# A Minibinder Against a BsuPI-Domain Proteinase Inhibitor: A Case Study in Interface Substitution

The target is the BsuPI domain-containing intracellular proteinase inhibitor from Bacillota, possibly one domain of the full protein. The binder is a minibinder of 94 residues. Nothing here was measured at the bench: structures and binding effects alike are computational predictions.

Target sequence: MGVSYARAGTLYITLATEKEIYFPGEPVRMYLAKTNFSLLPVTLRYPTTQRYDFSITGPGGEIWRWSADRLFNPVIEQVILGPGQHRLYAAEWPQTTHSGERISPGVYRVTGWNTFSGFGLYPAPSVLIRIIS

Starting design: MEEKEIKVNISDPDSVKEALKELADYLDVDISEEEIKELVKSLFEDYKKNKDAYAKIVFLASLFFPIISYAKKKKKGKIRIELPDGEYVILKLD

Structure prediction before any mutation:
């Protein structure tokens, strides 16, 4: 399991992958959690219905993004995380580019993105994975 | 004594409570018994919402990372998360 975290105040963002080493074509399952590590509520403001994103970066740049073929409504919402509460999101990367092409063996970077306002002020967590031959 | 190992049974609330306390003591991070109690309560409520074994590991790791982040001084060590099937996951402190 690959794991990385980032901090946004009392909110902690955890990115994880099921494995660190994958066979060709094996789905890459990814998890993103946001955790309120305090005794006070945290309010997250979302400008759209999107709650998370994932991206895969290869040697030439970003090759896949979870949100790229999805639509989100421009509805502003606030979500309250009470003390110690998590929100967990998961997705799978089928080891393809956005056009559906197979990727080459090698090292890839998985990055987890939150979509609440202000997240860009902190580094997004990322994990390296390896696709073997 | 070169490398601290903190063991935690992912399914046992008392084990999680003791592991959080042990980690905070090891890293000299100030966290109250009230905070630990609330975190563990919330963790097991989240476990009920999601039965995926990997999701549970992510939830638990999300409680250790803040304590590691607050440490004034890097220390070597690891957390051994013991799973119900006899397997385990290692989180390094550094």
């Amino acid at each position: 399991m690959g794991v990385s975290y980032a901090r946004a105040g009392t909110l902690y963002i955890t990115l994880a992958t099921e494995k660190e080493i994958y066979f060709p074509g094996e789905p890459v399952r990814m998890y993103l959690a946001k955790t309120n590590f305090s005794l006070l509520p945290v309010t997250l403001r979302y400008p759209t219905t999107q709650r998370y994103d994932f991206s895969i970066t290869g040697p030439g740049g970003e090759i896949w993004r979870w949100s790229a073929d999805r639509l989100f409504n421009p509805v502003i919402e606030q979500v309250i995380l009470g003390p110690g509460q998590h929100r967990l999101y998961a997705a799978e990367w089928p080891q393809t580019t956005h056009s559906g092409e197979r990727i080459s063996p090698g090292v890839y970077r998985v990055t987890g993105w939150n979509t609440f306002s202000g997240f860009g002020l902190y580094p997004a967590p990322s994990v390296l994975i390896r696709i073997i031959s | 004594m070169e490398e601290k190992e903190i063991k935690v049974n992912i399914s046992d609330p008392d084990s999680v409570k003791e592991a959080l306390k042990e980690l905070a003591d090891y890293l000299d991070v100030d966290i109250s018994e009230e905070e630990i109690k609330e975190l563990v309560k919330s963790l097991f409520e989240d476990y009920k919402k999601n039965k995926d074994a990997y999701a549970k590991i992510v939830f638990l790791a999300s409680l250790f990372f803040p304590i590691i982040s607050y440490a004034k001084k890097k220390k070597k060590g690891k957390i051994r998360i013991e799973l119900p099937d006899g397997e385990y996951v290692i989180l390094k402190l550094d």

In the modelled complex, the starting design lies against the target mainly through its helices 2 and 3 and the loop between them. On helix 2, the binder's E34, E35 and E38 rest against the target's L39, while the binder's own L39 meets F37. S42 hydrogen-bonds to the backbone of P83, and D46 engages H86. In the loop, D52 hydrogen-bonds to the target's Y31.

Helix 3 supplies the broadest surface. Y54 and I57 sit near the target's M1, V58 and F59 reach L88, and F65 lies among V3, Y5 and T14. Farther along, L63 and P66 meet F37, and S69 and Y70 meet Y12.

Each trial changes one or two binder residues and is compared with the current lead, the best design up to that point.

## 1. Trial 1: E34K

Provided E34K is present, the binder's grip on the target is predicted to hold at about the same level. The current lead remains the starting design.

E34, on helix 2 of the binder, rests against the target's L39. Its lysine replacement finds no steady partner, although the binder's own L39 gains contact with G84. The target's L39 is uncharged, which may be why reversing the charge opposite it costs little.

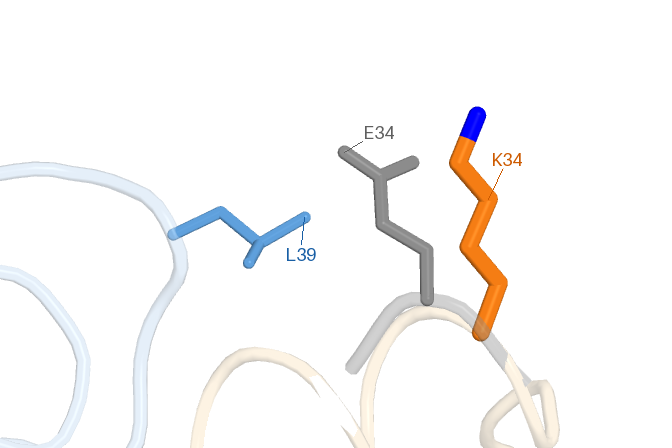
Close-up of E34K, with the old side chain in gray, the new one in orange and the target's L39 in blue. In every panel, a dashed line is a polar contact in that particular model; the text counts only contacts that most of the models share.

## 2. Trial 2: S42W/Y70E

S42W/Y70E, within the binding region of the binder, is predicted to disfavor binding to the target. The starting design stays in the lead.

On helix 2, W42 keeps serine's hydrogen bond to the backbone of P83 and its contact with G84, and adds contact with P83 and Q85. On helix 3, Y70 had touched R7, Y12 and F37 and hydrogen-bonded to Y12; E70 has only a salt bridge with R7. Losing an aromatic surface there may outweigh the new charge pairing, but the two substitutions were not separated.

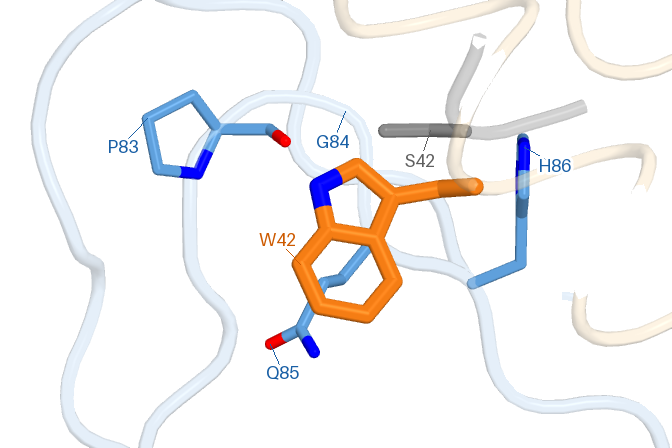
Close-up of S42W beside the target's P83, G84, Q85 and H86.

## 3. Trial 3: D52E

Relative to the current lead, D52E is expected to make the interaction with the target much weaker. It is not carried forward.

D52 sits in the loop between helices 2 and 3 of the binder, where it hydrogen-bonds to the target's Y31 and lies against it. The glutamate cannot be placed with confidence. Both side chains are acidic, so charge is an unlikely cause; the extra length of glutamate is the likelier one.

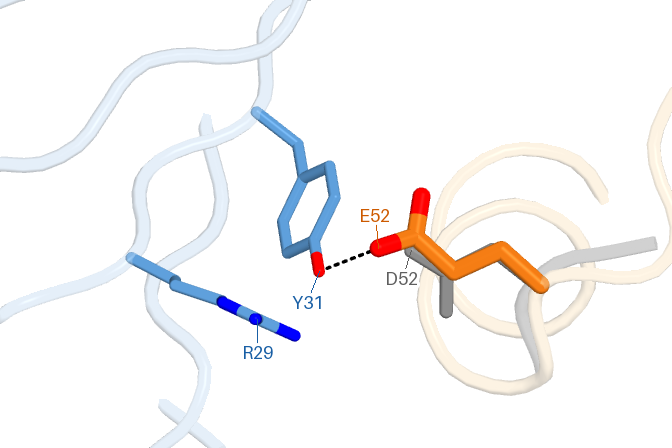
Close-up of D52E beside the target's R29 and Y31.

## 4. Trial 4: Y54N/P66M

Entry for Y54N/P66M: relative to the current lead, predicted binding improves. This double variant becomes the current lead.

Both positions are on helix 3. Y54 had lain against M1, E18 and Y31; N54 keeps M1 and Y31 and hydrogen-bonds to E18 and Y31. M66 touches Y12 and F37, just as P66 did. Around them, V58 gains M1, S62 gains F37 and F65 gains S4, while E35 loses the target's L39, S69 loses Y5 and Y70 loses R7. The small, polar asparagine may suit the space beside E18, but the pair shares the credit.

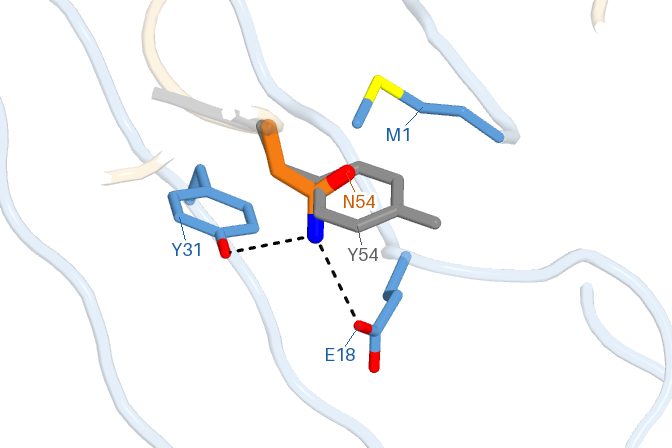
Close-up of Y54N beside the target's M1, E18 and Y31.

## 5. Trial 5: S69E/L91G

Incorporating S69E/L91G is predicted to reduce affinity severely. The lead from trial 4 stands.

S69, on helix 3, hydrogen-bonds to the target's Y12 and lies against it. L91, on strand 3 of the binder, makes only marginal contact with V3. Neither replacement settles into a dependable position. Glutamate is larger than serine and brings a negative charge, which may not be accommodated beside Y12, but the model cannot say how much of the loss belongs to either substitution.

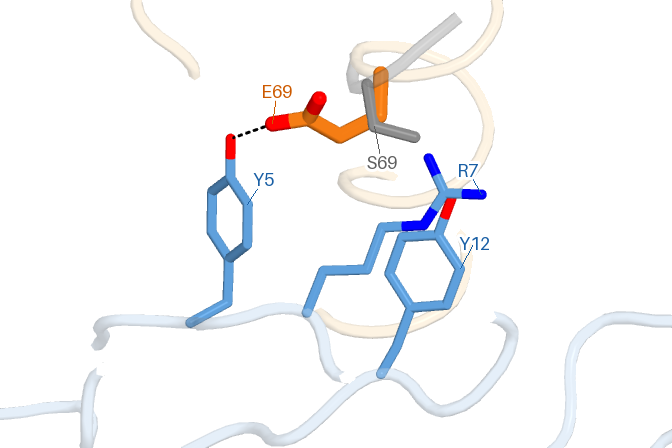
Close-up of S69E beside the target's Y5, R7 and Y12.

## 6. Trial 6: N54I

The N54I variant has been compared with the current lead, and its predicted binding was judged worse. N54 is retained.

I54 still touches M1 and Y31 and adds contact with E18, but the hydrogen bonds to E18 and Y31 are gone. Nearby, D52 loses a salt bridge with R29 and its contact with Y31, and V58 loses M1. A plausible reason is polarity: isoleucine's side chain cannot hydrogen-bond, so it offers acidic E18 only a greasy surface.

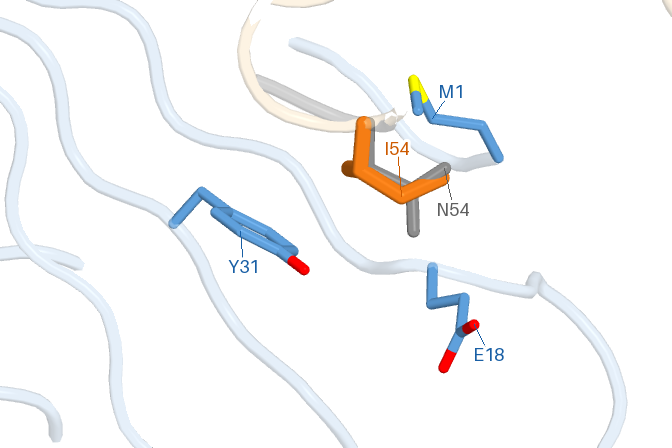
Close-up of N54I beside the target's M1, E18 and Y31.

## 7. Trial 7: F59W/S62R

With F59W/S62R in place, the binder's hold on the target is predicted to loosen drastically. The current lead is unchanged.

Both residues are on helix 3. F59 rests against H86 and L88, while S62 hydrogen-bonds to T14 and touches F37. Neither tryptophan nor arginine takes up a reliable position. Both are larger than the residues they replace, so crowding is a reasonable suspicion, though the trial cannot tell which one does the harm.

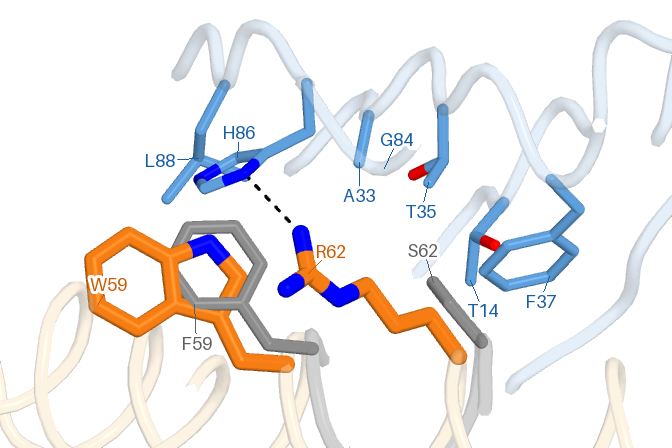
Close-up of F59W and S62R beside the target's T14, A33, T35, F37, G84, H86 and L88.

## 8. Trial 8: F65Q

F65Q, within the binding region of the binder, is predicted to disfavor binding to the target strongly. F65 stays in the lead.

This helix 3 phenylalanine lies among the target's V3, S4, Y5 and T14. Glutamine keeps only Y5. V58 picks up contact with L88, while S62 loses F37. The likely reason is that a polar, non-aromatic side chain is a poor substitute for phenylalanine beside V3 and Y5.

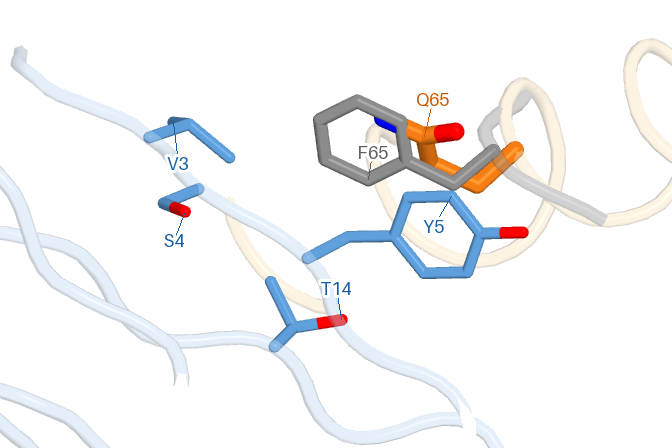
Close-up of F65Q beside the target's V3, S4, Y5 and T14.

## 9. Trial 9: L39Y

Relative to the current lead, L39Y is expected to make the interaction with the target stronger. It is carried forward, joining N54 and M66.

On helix 2, the binder's L39 had touched only F37. Y39 lies against F37, S38 and G84 and hydrogen-bonds to the backbone of F37 and S38. E35 and E38 now meet the target's L39, and E38 also reaches P83. The larger aromatic side chain probably covers more of this loop than leucine could.

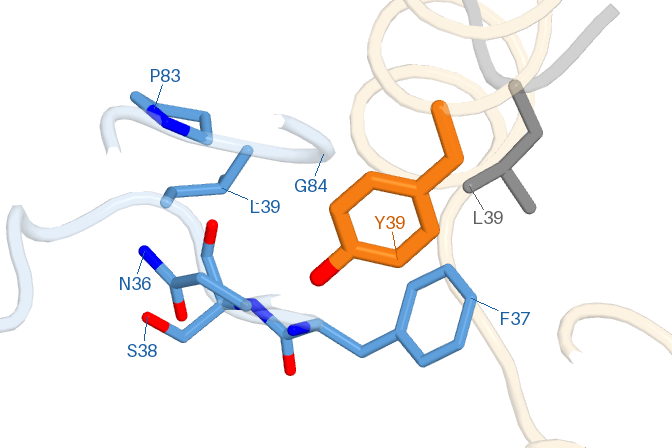
Close-up of L39Y beside the target's N36, F37, S38, L39, P83 and G84.

## 10. Trial 10: Y39F

Entry for Y39F: relative to the current lead, predicted binding persists at about the same level. Y39 is kept.

Phenylalanine is tyrosine without the hydroxyl group. F39 gives up the hydrogen bonds to the backbone of F37 and S38 but still lies against F37, S38 and G84. Elsewhere, D46 gains a hydrogen bond to the backbone of H86. The aromatic ring therefore appears to matter more here than the hydroxyl.

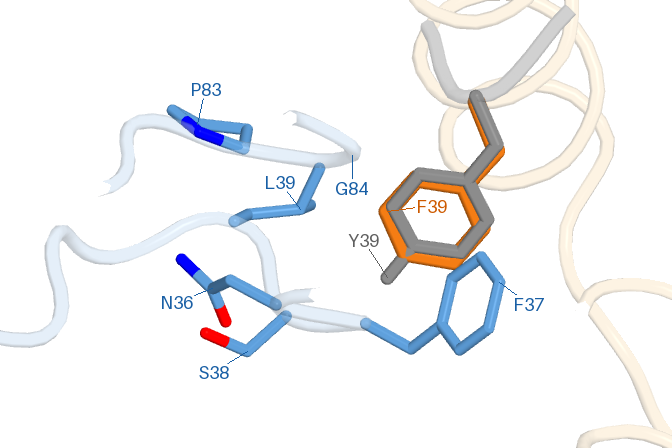
Close-up of Y39F beside the target's N36, F37, S38, L39, P83 and G84.

## 11. Trial 11: D46N/M66L

Incorporating D46N/M66L is predicted to reduce affinity. Neither substitution enters the lead.

On helix 2, D46 hydrogen-bonds to H86 and rests against it; N46 has only a marginal contact. On helix 3, L66 touches Y12 and F37, as M66 did. E35 and E38 also lose the target's L39, and E38 loses P83. Removing the negative charge beside H86 may contribute, but the leucine was not tested apart from it.

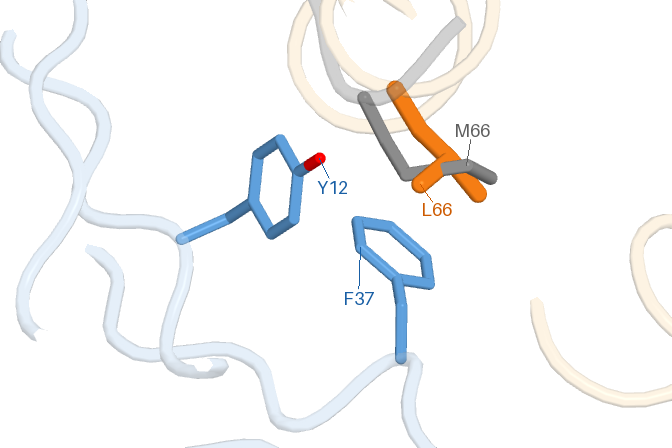
Close-up of M66L beside the target's Y12 and F37.

## 12. Trial 12: Y39W

The Y39W variant has been compared with the current lead, and its predicted binding was judged worse. Y39 remains.

W39 still lies against F37, S38 and G84, but without tyrosine's hydrogen bonds to the backbone of F37 and S38. E35 and E38 lose the target's L39, and E38 loses P83. Phenylalanine also lacked those hydrogen bonds and roughly kept pace, so their loss alone is a weak explanation. Tryptophan's greater size is a better candidate.

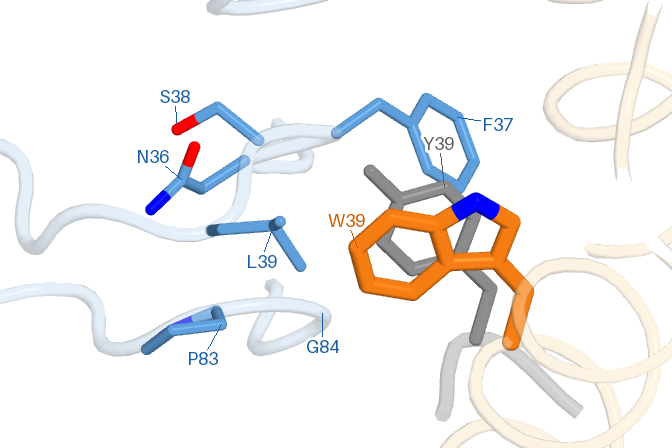
Close-up of Y39W beside the target's N36, F37, S38, L39, P83 and G84.

## 13. Trial 13: L63K

Provided L63K is present, the binder's hold on the target is predicted to loosen. L63 stays.

L63, on helix 3, rests against F37. K63 does too, and it adds hydrogen bonds to H86 and to the backbone of G84. D46 gains a hydrogen bond to the backbone of H86, while S62 loses its bond to T14. On contacts alone, the result is surprising. One possibility is that a charged side chain is less at home than leucine against the aromatic F37.

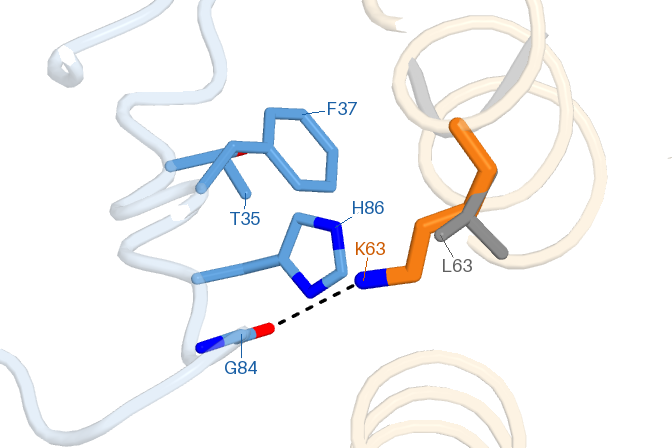
Close-up of L63K beside the target's T35, F37, G84 and H86.

## 14. Trial 14: S62G

S62G, within the binding region of the binder, is predicted to favor binding to the target. It joins N54, M66 and Y39 in the current lead.

On helix 3, S62 had hydrogen-bonded to T14 and touched F37; G62 only grazes both. The gains lie elsewhere: L43 reaches H86, D46 hydrogen-bonds to the backbone of H86, and V58 reaches A16. Perhaps the smaller residue lets its neighbors settle more favorably, which would also fit the poor showing of the much larger arginine in trial 7.

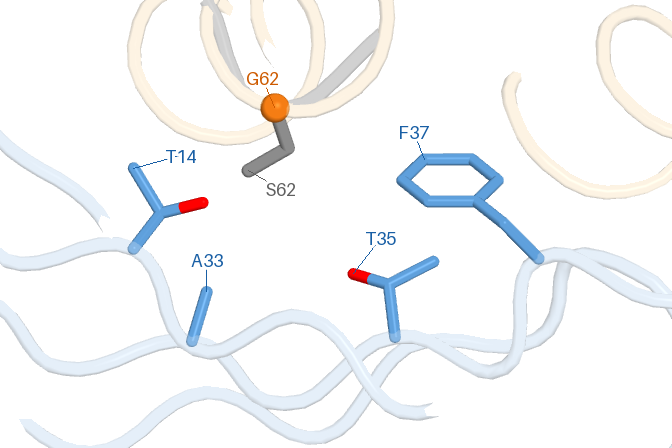
Close-up of S62G beside the target's T14, A33, T35 and F37.

## 15. Trial 15: I57N

Relative to the current lead, I57N is expected to make the interaction with the target weaker. I57 is retained.

I57, on helix 3, lies against the target's M1. N57 touches the same residue, while L43 loses H86. The contact survives but its character changes: a polar amide is probably a poorer match than isoleucine for the hydrophobic side chain of methionine.

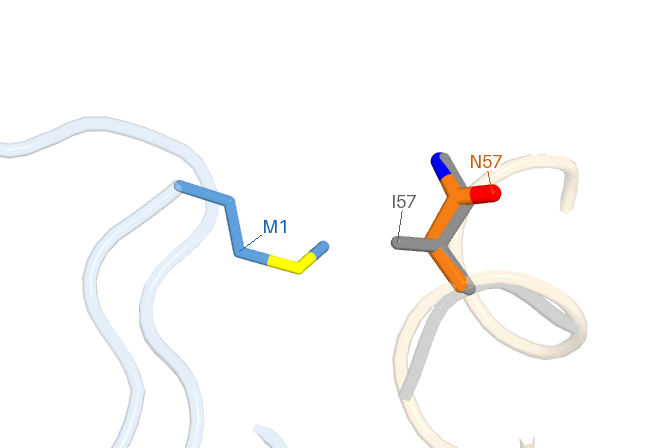
Close-up of I57N beside the target's M1.

## 16. Trial 16: N54G/I57A

Entry for N54G/I57A: relative to the current lead, predicted binding deteriorates badly. Both original residues stay.

G54 only skims M1 and Y31 and loses the hydrogen bonds to E18 and Y31, while A57 still touches M1. F59 gains T35 and F37, and S42 exchanges its hydrogen bond to the backbone of P83 for one to G84. L43 loses H86, and D46 loses its bond to that residue's backbone. Both replacements are smaller, so lost side-chain surface may be to blame, in shares that cannot be assigned.

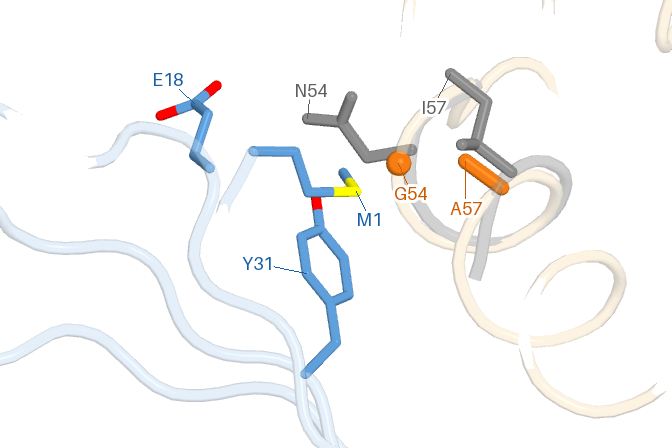
Close-up of N54G and I57A beside the target's M1, E18 and Y31.

## 17. Trial 17: M66P

Incorporating M66P, which restores the starting residue, is predicted to reduce affinity. Methionine is kept.

P66 touches Y12 and F37, exactly as M66 does. Elsewhere, I31 gains F37, Y39 gains P83 and S42 gains Q85; E34 loses the target's L39, Y39 loses its hydrogen bond to the backbone of F37, and L43 loses H86. These mixed changes do not clearly explain the result.

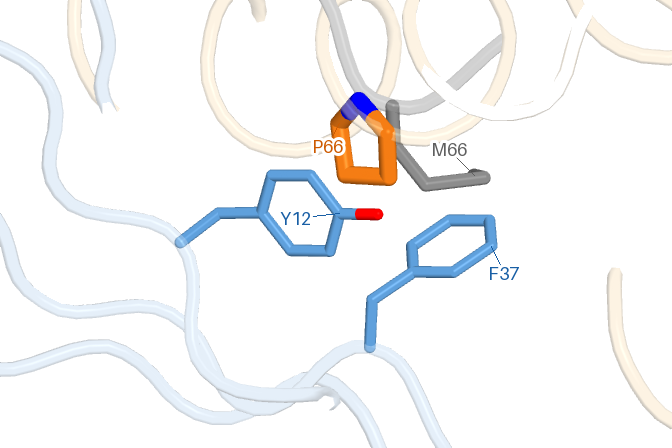
Close-up of M66P beside the target's Y12 and F37.

## 18. Trial 18: I57Y/V58W

The I57Y/V58W variant has been compared with the current lead, and its predicted binding was judged far worse. Neither substitution is adopted.

Y57 still touches M1. W58 keeps M1, A16 and Y31 and gains V3, but loses T14. Around them, N54 loses M1, F59 loses A33 and F65 loses S4. Two larger aromatic side chains may crowd this part of helix 3, though their effects cannot be told apart.

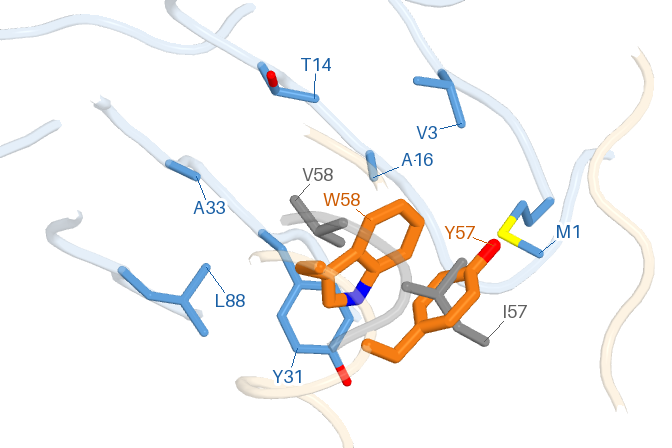
Close-up of I57Y and V58W beside the target's M1, V3, T14, A16, Y31, A33 and L88.

## The Final Design

The overall best is the variant reached in trial 14, which carries Y54N, P66M, L39Y and S62G. It is predicted to bind far better than the starting design, and its modelled interface is confident.

Final design: MEEKEIKVNISDPDSVKEALKELADYLDVDISEEEIKEYVKSLFEDYKKNKDANAKIVFLAGLFFMIISYAKKKKKGKIRIELPDGEYVILKLD

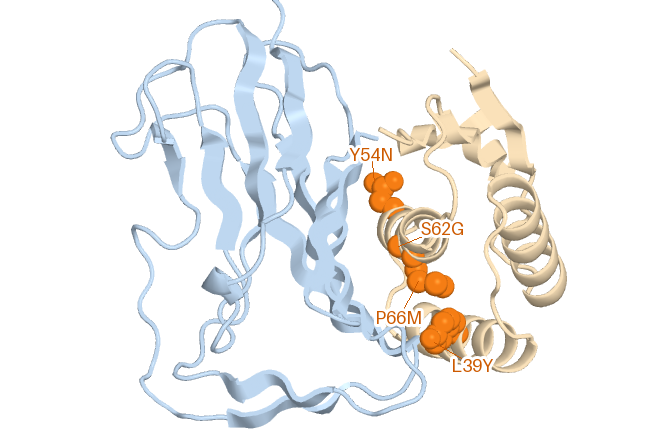
The whole final complex, with the target in pale blue, the binder in pale orange and the side chains that differ from the start as orange spheres.

## What This Target Wants from a Binder

The predictions favor a hydrophobic helix 3 with a few precisely placed polar groups. F65 has the clearest case: beside V3, S4, Y5 and T14, phenylalanine is strongly preferred to glutamine. L63 against F37 and I57 against M1 should also stay hydrophobic, since lysine and asparagine, respectively, fare worse. V58 and F59 are best left alone, although their larger replacements were tried only in pairs.

At position 39, against the loop around F37 and S38, the predictions favor a single aromatic ring. Tyrosine surpasses leucine, phenylalanine roughly matches tyrosine, and tryptophan falls behind.

Polar side chains matter at the edges. Asparagine at 54, near E18 and Y31, is preferred to isoleucine. Aspartate at 52 should not be lengthened to glutamate. Keeping D46 beside H86 and S69 beside Y12 is prudent, though the evidence for each comes from a paired trial.

Position 62 favors glycine over serine, and bulk there looks risky. Position 66 favors methionine over proline, for reasons the contacts leave open. Position 34 appears tolerant, even to a reversal of charge.

The main things to avoid, then, are polar replacements in the hydrophobic contacts, extra bulk along the middle of helix 3, and the loss of N54's hydrogen-bonding side chain. All of this remains a set of predictions, to be tested by experiment.